Swapping side chains on a minibinder for an IclR family regulator

The target is an IclR family transcriptional regulator from Amycolatopsis.

Target sequence: MKADEDGSVRSVLRAFDLLALFTEHRRTWAVKDLTTASGLAKTTVLRLVATCEQRGLLWTRPDGRITVGPGMLRWAQLANTAWQLPEPVRQVLRELARECRETVNLYVRSTAVLVCVAQQEGPLAIRHVGRVGDELPLGFGAAGRVLDGAEGAAVSHGEPEPGASSVAAPVHDGDGRLLAALAITGPSSRFGPGEVAAFTEALAAASVRISQIGLATRAE

Starting sequence of the 88-residue minibinder: MSKEELEKKKYKVEKKAGKAKNKGQDLLEQPMSEKVAKKIEKQMKELEEILENEVLQKQEKQLYRLLLFVYYPLKRKLRRYRKRKRRQ

Here is the predicted structure of the unmutated complex.
């Protein structure tokens, strides 16, 4: 029996890919540049933009440039409420970042990517900056390997980001289900074997504490 | 290199990356077979060349998206296919 298609709607995926071009570093786009970056025909881009505008996800400015639309505010507010972690978990993250002096992130798996749902920046001027909502590839890097099912802690150097290193540990629920990956990330020059060993130990202790508290991110 | 030559090179690279993105996304949607696996290998080599050539543009988030949403998903899809085939 031939495996059927994965059930994806291609035009919807293309619309999401178009939305993903909008970042903090490139907040507005001319249609020509969207066409070039997406590789889609101009008429296709225009239709996708118009469709996204119908739901408030994109906005065409009077000068013709396109930005994220105000309808995204409703989604952002809903996501913040749904993914607001308990204060005791946030305290564990703060204590870990202070102890390790590096940025601490909590990632959950969302299909083929990891999504940062919490972070605590390290205190040093040169540091990893991972923001809530940032995405990483599943299966690669410390956190990506943990959420792809690596047993225990994982270490990565220069992957997925060159010059950055990370140590990550799994967070489980009381039934042993994998909930999240807790990661310490920073410049590779500060991740020698001694630091990695200390970070691994700190992550193990912190992940136990988070597991005991639980993540209150699921709708009832 | 003049400003004009640099801008022309940047535009050409963006156009190539966009075409590679679309090709990769089409392959992600296809059921795995040995024929598709070979196409994925070829596409991954093309993507690697694009990403290596863009070290000078490492601050551009569009290249990170190509890596995140096309290259790594293809790599993982191929890895899982090869692992499954070895067990059969």
């Amino acid at each position: 029996m031939k495996a059927d298609e994965d059930g994806s709607v291609r035009s919807v995926l293309r619309a999401f890919d178009l939305l993903a071009l909008f970042t903090e570093h490139r907040r507005t786009w001319a249609v020509k540049d969207l066409t070039t970056a997406s590789g889609l025909a101009k008429t296709t881009v225009l239709r996708l933009v118009a469709t996204c505008e119908q739901r408030g996800l994109l906005w065409t400015r009077p000068d013709g440039r396109i930005t994220v639309g105000p309808g995204m505010l409703r989604w952002a507010q809903l996501a913040n409420t749904a993914w607001q972690l308990p204060e005791p978990v946030r305290q564990v993250l703060r204590e870990l970042a202070r102890e390790c002096r590096e940025t601490v992130n909590l990632y959950v798996r969302s299909t083929a990517v990891l999504v940062c749902v919490a972070q605590q920046e390290g205190p040093l001027a040169i540091r990893h900056v991972g923001r809530v909502g940032d995405e990483l590839p599943l299966g690669f890097g410390a956190a990506g390997r943990v959420l792809d099912g690596a047993e225990g802690a994982a270490v990565s150097h220069g992957e997925p980001e060159p010059g950055a290193s990370s140590v990550a540990a799994p967070v489980h629920d009381g039934d042993g289900r994998l909930l999240a990956a807790l990661a310490i990330t920073g410049p590779s020059s500060r991740f020698g074997p001694g630091e990695v060993a200390a970070f691994t130990e700190a992550l193990a202790a912190a992940s136990v504490r988070i597991s005991q508290i639980g993540l209150a991110t699921r709708a009832e | 290199m003049s400003k004009e030559e640099l801008e022309k090179k940047k535009y050409k690279v963006e156009k190539k990356a966009g075409k590679a993105k679309n090709k990769g996304q089409d392959l992600l949607e296809q059921p795995m077979s040995e024929k598709v696996a070979k196409k994925i290998e070829k596409q991954m080599k093309e993507l690697e060349e694009i990403l290596e050539n863009e070290v000078l543009q490492k601050q551009e988030k569009q290249l990170y998206r190509l890596l995140l949403f096309v290259y790594y998903p293809l790599k993982r899809k191929l890895r899982r296919y090869r692992k499954r085939k070895r067990r059969q």

Every structure and every verdict on binding here comes from computation, not from measurement.

Q: In step 1, does E14N+K75W in the binder tend to improve or spoil predicted binding?

A: It tends to spoil it, so the starting design remains the reference, the best design so far and the one each step builds on. In that design, binder E14 in helix 1 forms a salt bridge with target R26, and binder K75 in helix 4 rests against target F140. The variant cannot be placed on the target with confidence, and neither swap can be blamed alone.

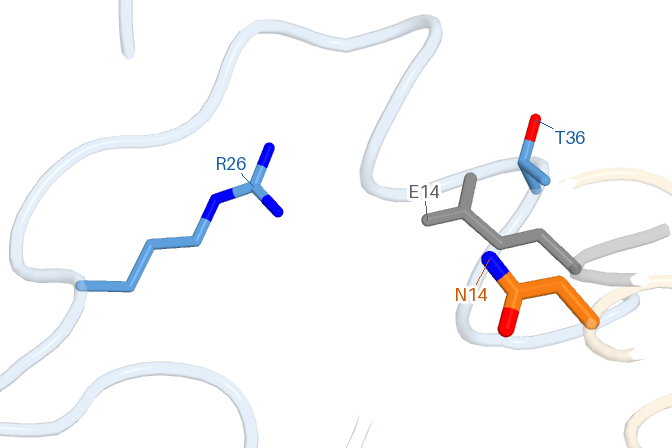
E14N is shown with the old side chain in gray, the new one in orange, and target R26 and T36 in blue. In every panel, a dashed line is a polar contact in that particular model; the text goes by what most predictions agree on, which may be fewer bonds.

Q: A quick check on step 2, E14M: predicted gain, loss or wash?

A: A gain, and E14M enters the reference. The binder gives up its salt bridge to target R26, and the methionine settles against target W29, T36 and A37. A flexible, nonpolar side chain probably suits this patch of ring and methyl groups better than a charge does. Elsewhere, binder R65 gains a salt bridge to target D134, while binder K75 leaves target F140.

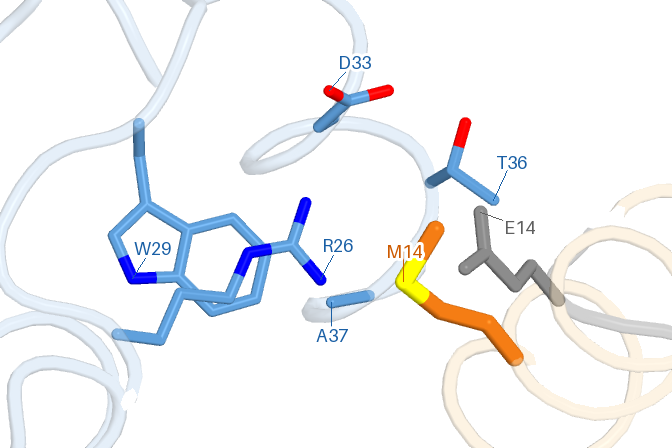
E14M is shown with target R26, W29, D33, T36 and A37.

Q: In step 3, does the R80Y variant lose predicted affinity?

A: No, predicted affinity is about the same, and the reference stands. Neither arginine nor tyrosine at this helix 4 position holds a lasting contact with the target, which may be why such a different side chain matters so little.

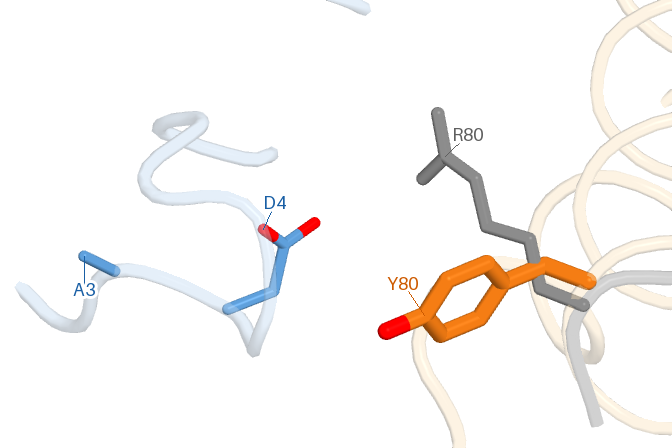
R80Y is shown with target A3 and D4.

Q: Is step 4, G18D+K77Y, harmful or helpful to the modelled complex?

A: Very harmful, and both swaps are dropped. In the reference, binder G18 in helix 1 just grazes target T36 through G39, and binder K77 in helix 4 has no stable partner. The variant has no reliable docking position. Aspartate may crowd a spot that glycine fits by having no side chain, but this step cannot separate the two swaps.

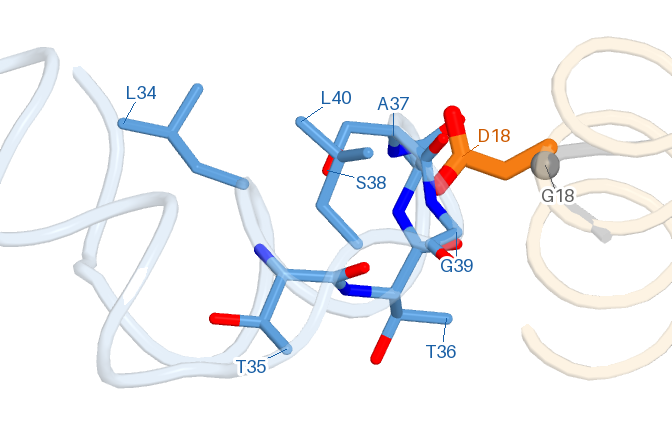
G18D, with the variant laid onto the earlier design's pose, is shown with target L34 through L40.

Q: How would you characterise the effect of step 5, E60L, on predicted binding?

A: Neutral: it is essentially unaltered, and the reference keeps E60. This binder loop residue forms a salt bridge with target R26, which leucine only brushes. The charge pair therefore seems to contribute little, as is common for salt bridges that compete with water.

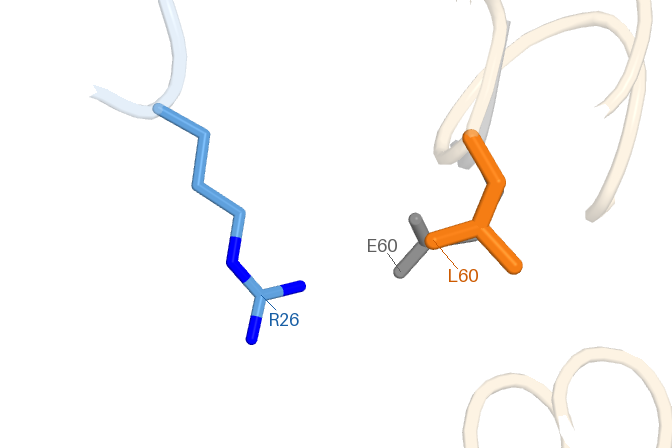
E60L is shown with target R26.

Q: Could you tell me whether step 6, F69Y, tends to improve or spoil predicted binding?

A: It tends to spoil it, so F69 stays. Either ring at this helix 4 position lies against target V113, E135, L136 and P137. Tyrosine adds hydrogen bonds to target E135 and to the backbone of E135 and L136, while binder N22 loses its hydrogen bond to target R14. Perhaps the new bonds fail to repay the cost of stripping water from the hydroxyl.

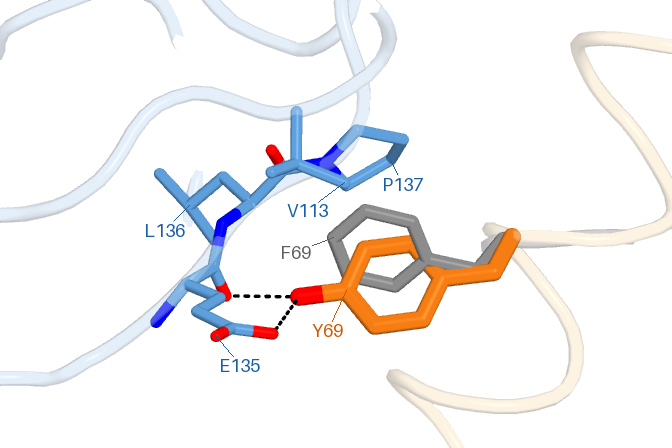
F69Y is shown with target V113, E135, L136 and P137.

Q: Step 7 is N22E: gain, loss or wash in the prediction?

A: A large gain, and N22E joins E14M in the reference. The asparagine in helix 1 offers only a hydrogen bond to target R14. Glutamate forms salt bridges with target R10 and R14, makes a backbone hydrogen bond to R10, and lies against target G39 and L40. Its charge and reach both appear to suit these arginines. Binder K21 also gains a hydrogen bond to the backbone of target S38.

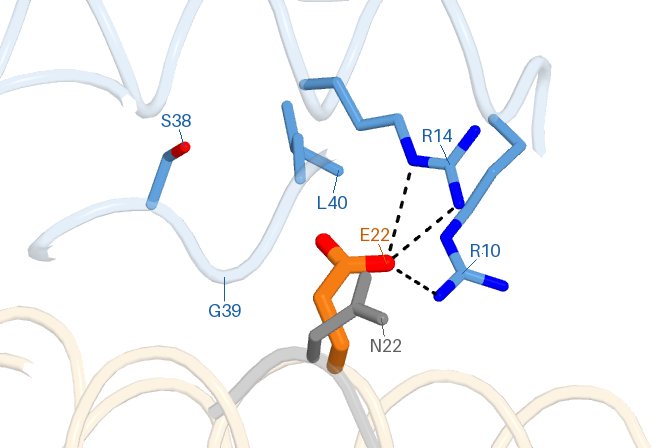
N22E is shown with target R10, R14, S38, G39 and L40.

Q: Does step 8, K77R, cost the binder any predicted affinity?

A: No, it is roughly preserved, and the reference is unchanged. Lysine at this helix 4 position skims target D4, and arginine skims target E5. The swap keeps the positive charge and trades one marginal contact for another.

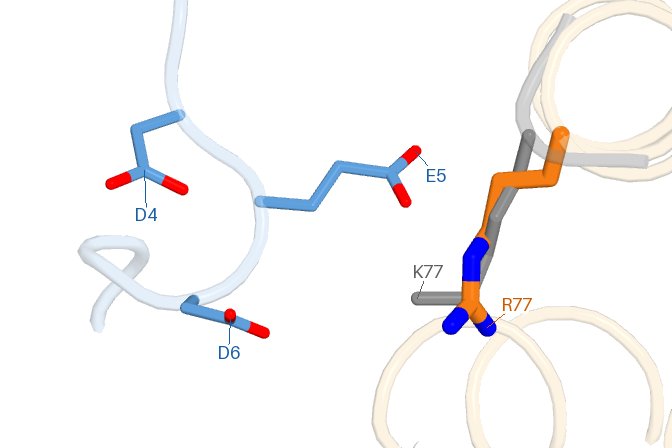
K77R is shown with target D4, E5 and D6.

Q: Is M14E, in step 9, predicted to harm or help the complex?

A: To harm it greatly, so M14 stays. Restoring the binder's original glutamate recovers the salt bridge to target R26 but gives up the packing against target W29, T36 and A37, and the binder shifts on the target. Together with step 2, this suggests that nonpolar packing here is worth more than the charge pair.

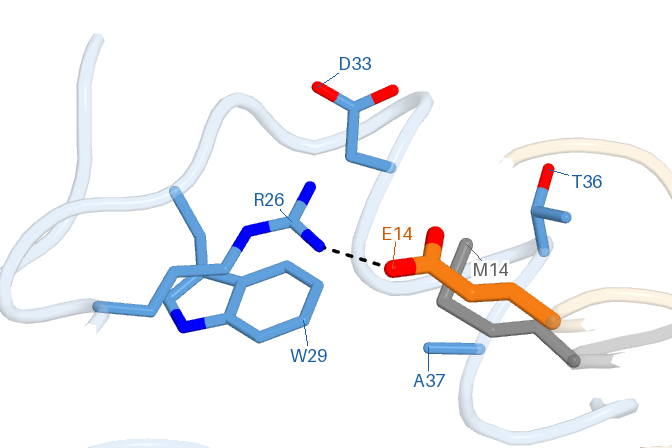
M14E is shown with target R26, W29, D33, T36 and A37.

Q: What is the effect of step 10, E22D, on predicted binding?

A: Strongly unfavourable, and E22 is retained. Aspartate keeps the salt bridges to target R10 and R14, the backbone hydrogen bond and the contact with target G39, but no longer reaches target L40. Binder K21 also loses its hydrogen bond to target S38. Aspartate has the same charge and is one methylene shorter, so length seems to matter too.

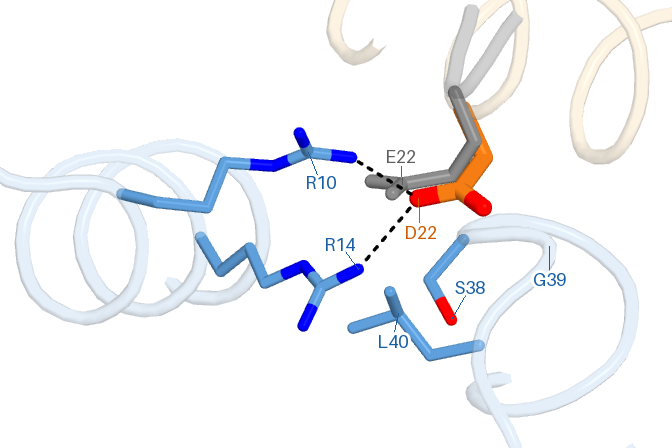
E22D is shown with target R10, R14, S38, G39 and L40.

Q: In step 11, does R84K tend to improve or spoil predicted binding?

A: It seems to do neither, and the reference keeps R84. This arginine near the end of helix 4 pairs with target D4, whereas lysine finds no regular partner. As in step 5, a salt bridge disappears at little apparent cost.

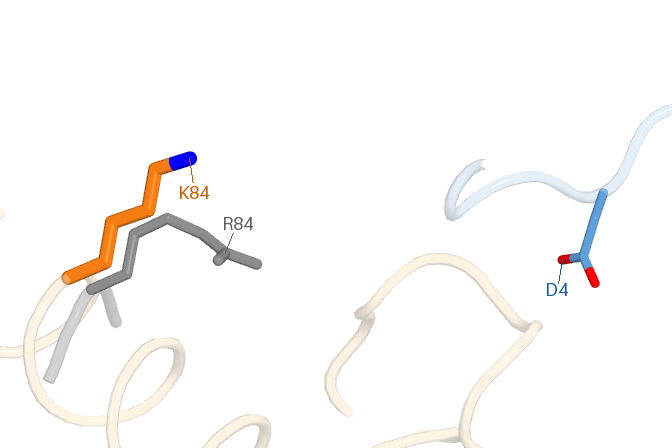
R84K is shown with target D4.

Q: A quick check on step 12, G18I: computed gain, loss or wash?

A: A large loss, so G18 stays. Where glycine lightly meets target T36 through G39, isoleucine presses on G39. Nearby, binder Y11 loses target T36, and binder M14 loses target W29 and A37, though new contacts form farther away. The branched side chain probably wedges this part of helix 1 off the target, which would also fit crowding in step 4.

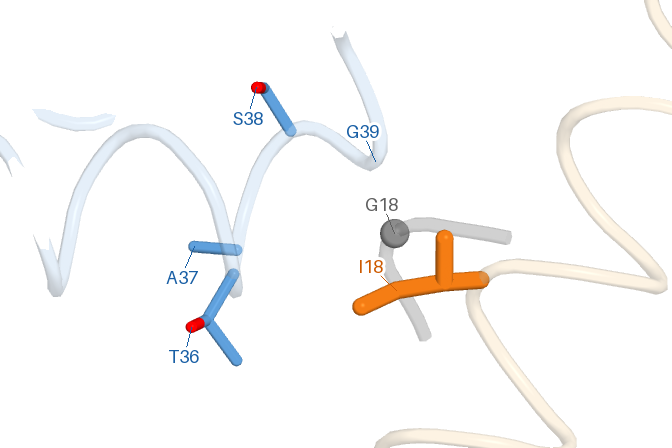
G18I is shown with target T36, A37, S38 and G39.

Q: In step 13, does the K15Y variant lose predicted affinity?

A: No, it holds about level, and the swap is not carried forward. Lysine and tyrosine at this helix 1 position both lean on target T36, so either a long chain or a ring seems to serve. Binder M14 loses touch with target W29 without an evident penalty.

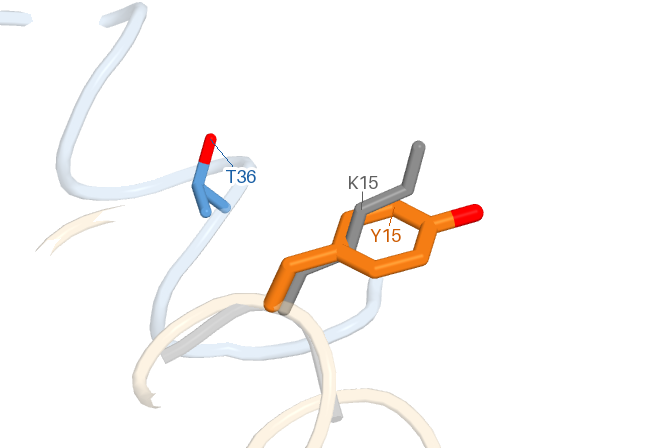
K15Y is shown with target T36.

Q: Is step 14, L66M+F69M, harmful or helpful to the modelled complex?

A: Helpful, and both helix 4 swaps enter the reference. Binder M66 keeps leucine's contacts with target D17 and L21 and adds target A20. Binder M69 keeps phenylalanine's contacts with target V113, L136 and P137 but lets go of E135. Flexible, unbranched methionines may fit these surfaces more closely, though neither swap can be credited alone. The hydrogen bond from binder K21 to target S38 vanishes, so it appears dispensable.

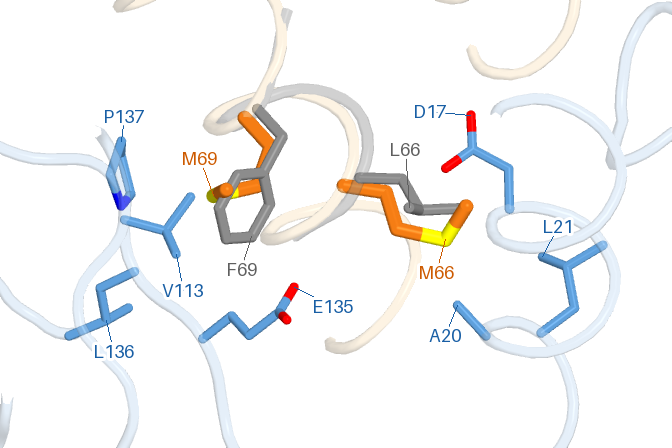
L66M+F69M is shown with target D17, A20, L21, V113, E135, L136 and P137.

Q: How would you characterise the effect of step 15, P31A, on predicted binding?

A: Unfavourable: it suffers, and P31 stays. Neither residue at this binder loop position makes sustained contact with the target, so direct contacts do not explain the result. Proline's rigidity may help position helix 1, where contacts rearrange: binder M14 loses target T36, for example, and binder E22 loses its backbone hydrogen bond to target R10.

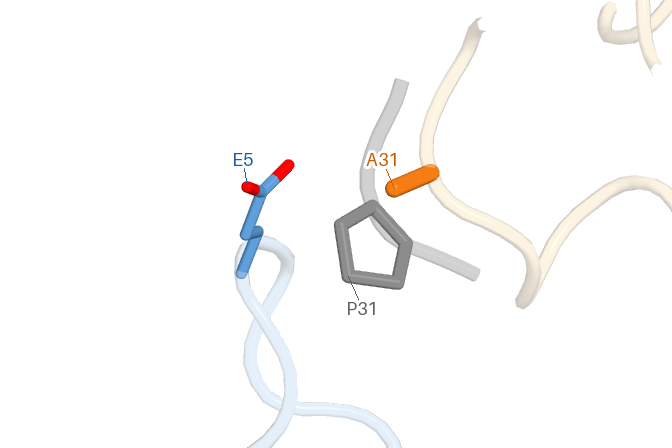
P31A is shown with target E5.

Q: Could you say whether step 16, M14Y+R65K, tends to improve or spoil predicted binding?

A: It tends to spoil it, and neither swap is kept. Binder Y14 still touches target W29 and A37 and adds packing and a hydrogen bond with target R26, but it lacks methionine's contact with target T36. In helix 4, binder K65 preserves arginine's salt bridge to target D134. The contacts cast suspicion on the bulky tyrosine, although this step alone cannot assign the blame.

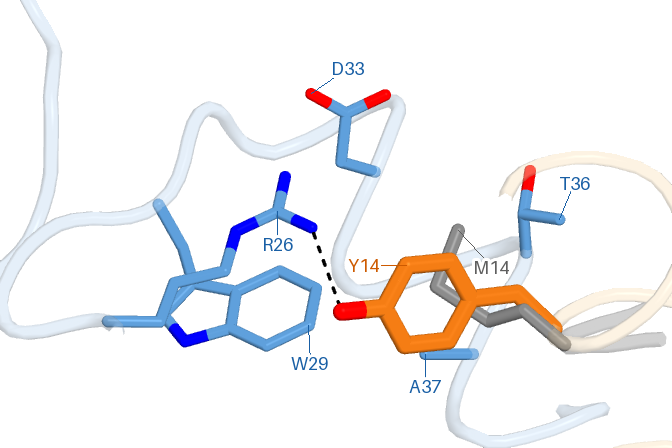
M14Y is shown with target R26, W29, D33, T36 and A37.

Q: Step 17 tries E22D on the reference that now carries M66 and M69: predicted gain, loss or wash?

A: A loss, and E22 stays. Aspartate still pairs with target R10 and R14, but the backbone hydrogen bond to R10 and the packing against target G39 and L40 are gone. As in step 10, the shorter acid seems unable to serve the arginines and reach L40 at once.

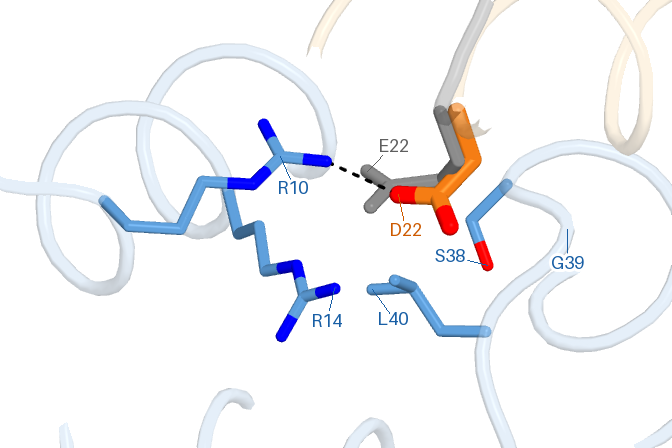
E22D is shown with target R10, R14, S38, G39 and L40.

Q: In step 18, does R65K on its own lower predicted affinity?

A: No, it is about the same, and the reference keeps R65. Either positive side chain forms the salt bridge to target D134, and the pairing of binder K61 with target E161 drops away at no clear cost. Because R65K is neutral alone, M14Y is the likely cause of the loss in step 16.

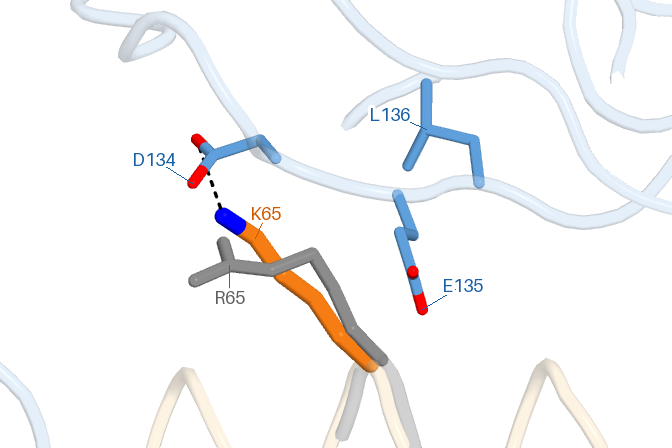
R65K is shown with target D134, E135 and L136.

The best design overall is the reference from step 14, carrying E14M+N22E+L66M+F69M. It is predicted to bind far better than the starting design, and its interface is modelled with confidence.

Final sequence: MSKEELEKKKYKVMKKAGKAKEKGQDLLEQPMSEKVAKKIEKQMKELEEILENEVLQKQEKQLYRMLLMVYYPLKRKLRRYRKRKRRQ

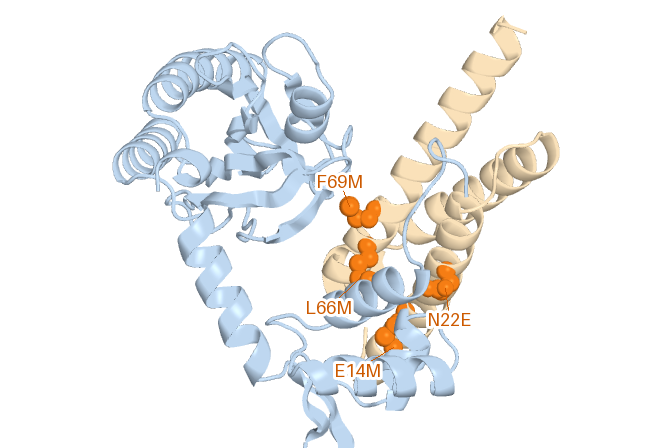
The whole final complex is shown with the target in pale blue, the binder in pale orange, and the side chains that differ from the start as orange spheres.

Against this target, the predictions favour an interface carried mainly by helices 1 and 4. On helix 1 they favour glutamate at binder position 22, long enough to pair with target R10 and R14 while lying against G39 and L40. Binder D26 and E29 add further negative charge around target R10. Binder position 14 does best with a flexible, nonpolar methionine against target W29, T36 and A37, and position 18 with glycine, where there seems to be little room.

On helix 4, the predictions favour methionines at binder positions 66 and 69, tested only as a pair, the first against target D17, A20 and L21 and the second against target V113, L136 and P137. Either arginine or lysine at binder position 65 serves target D134. Binder L68 and Y72 cover target P137 and F140, and binder R76 pairs with target D148, though no swap tests these positions.

The predictions argue against aspartate or asparagine at binder position 22, glutamate and probably tyrosine at 14, bulk at 18, tyrosine at 69, and alanine in place of the loop proline at 31. The single swaps tried at 15, 60, 77, 80 and 84 change little. An extra hydrogen bond or salt bridge is no guarantee of a predicted gain: the favoured side chains appear to match the target in length and shape as well as in chemistry.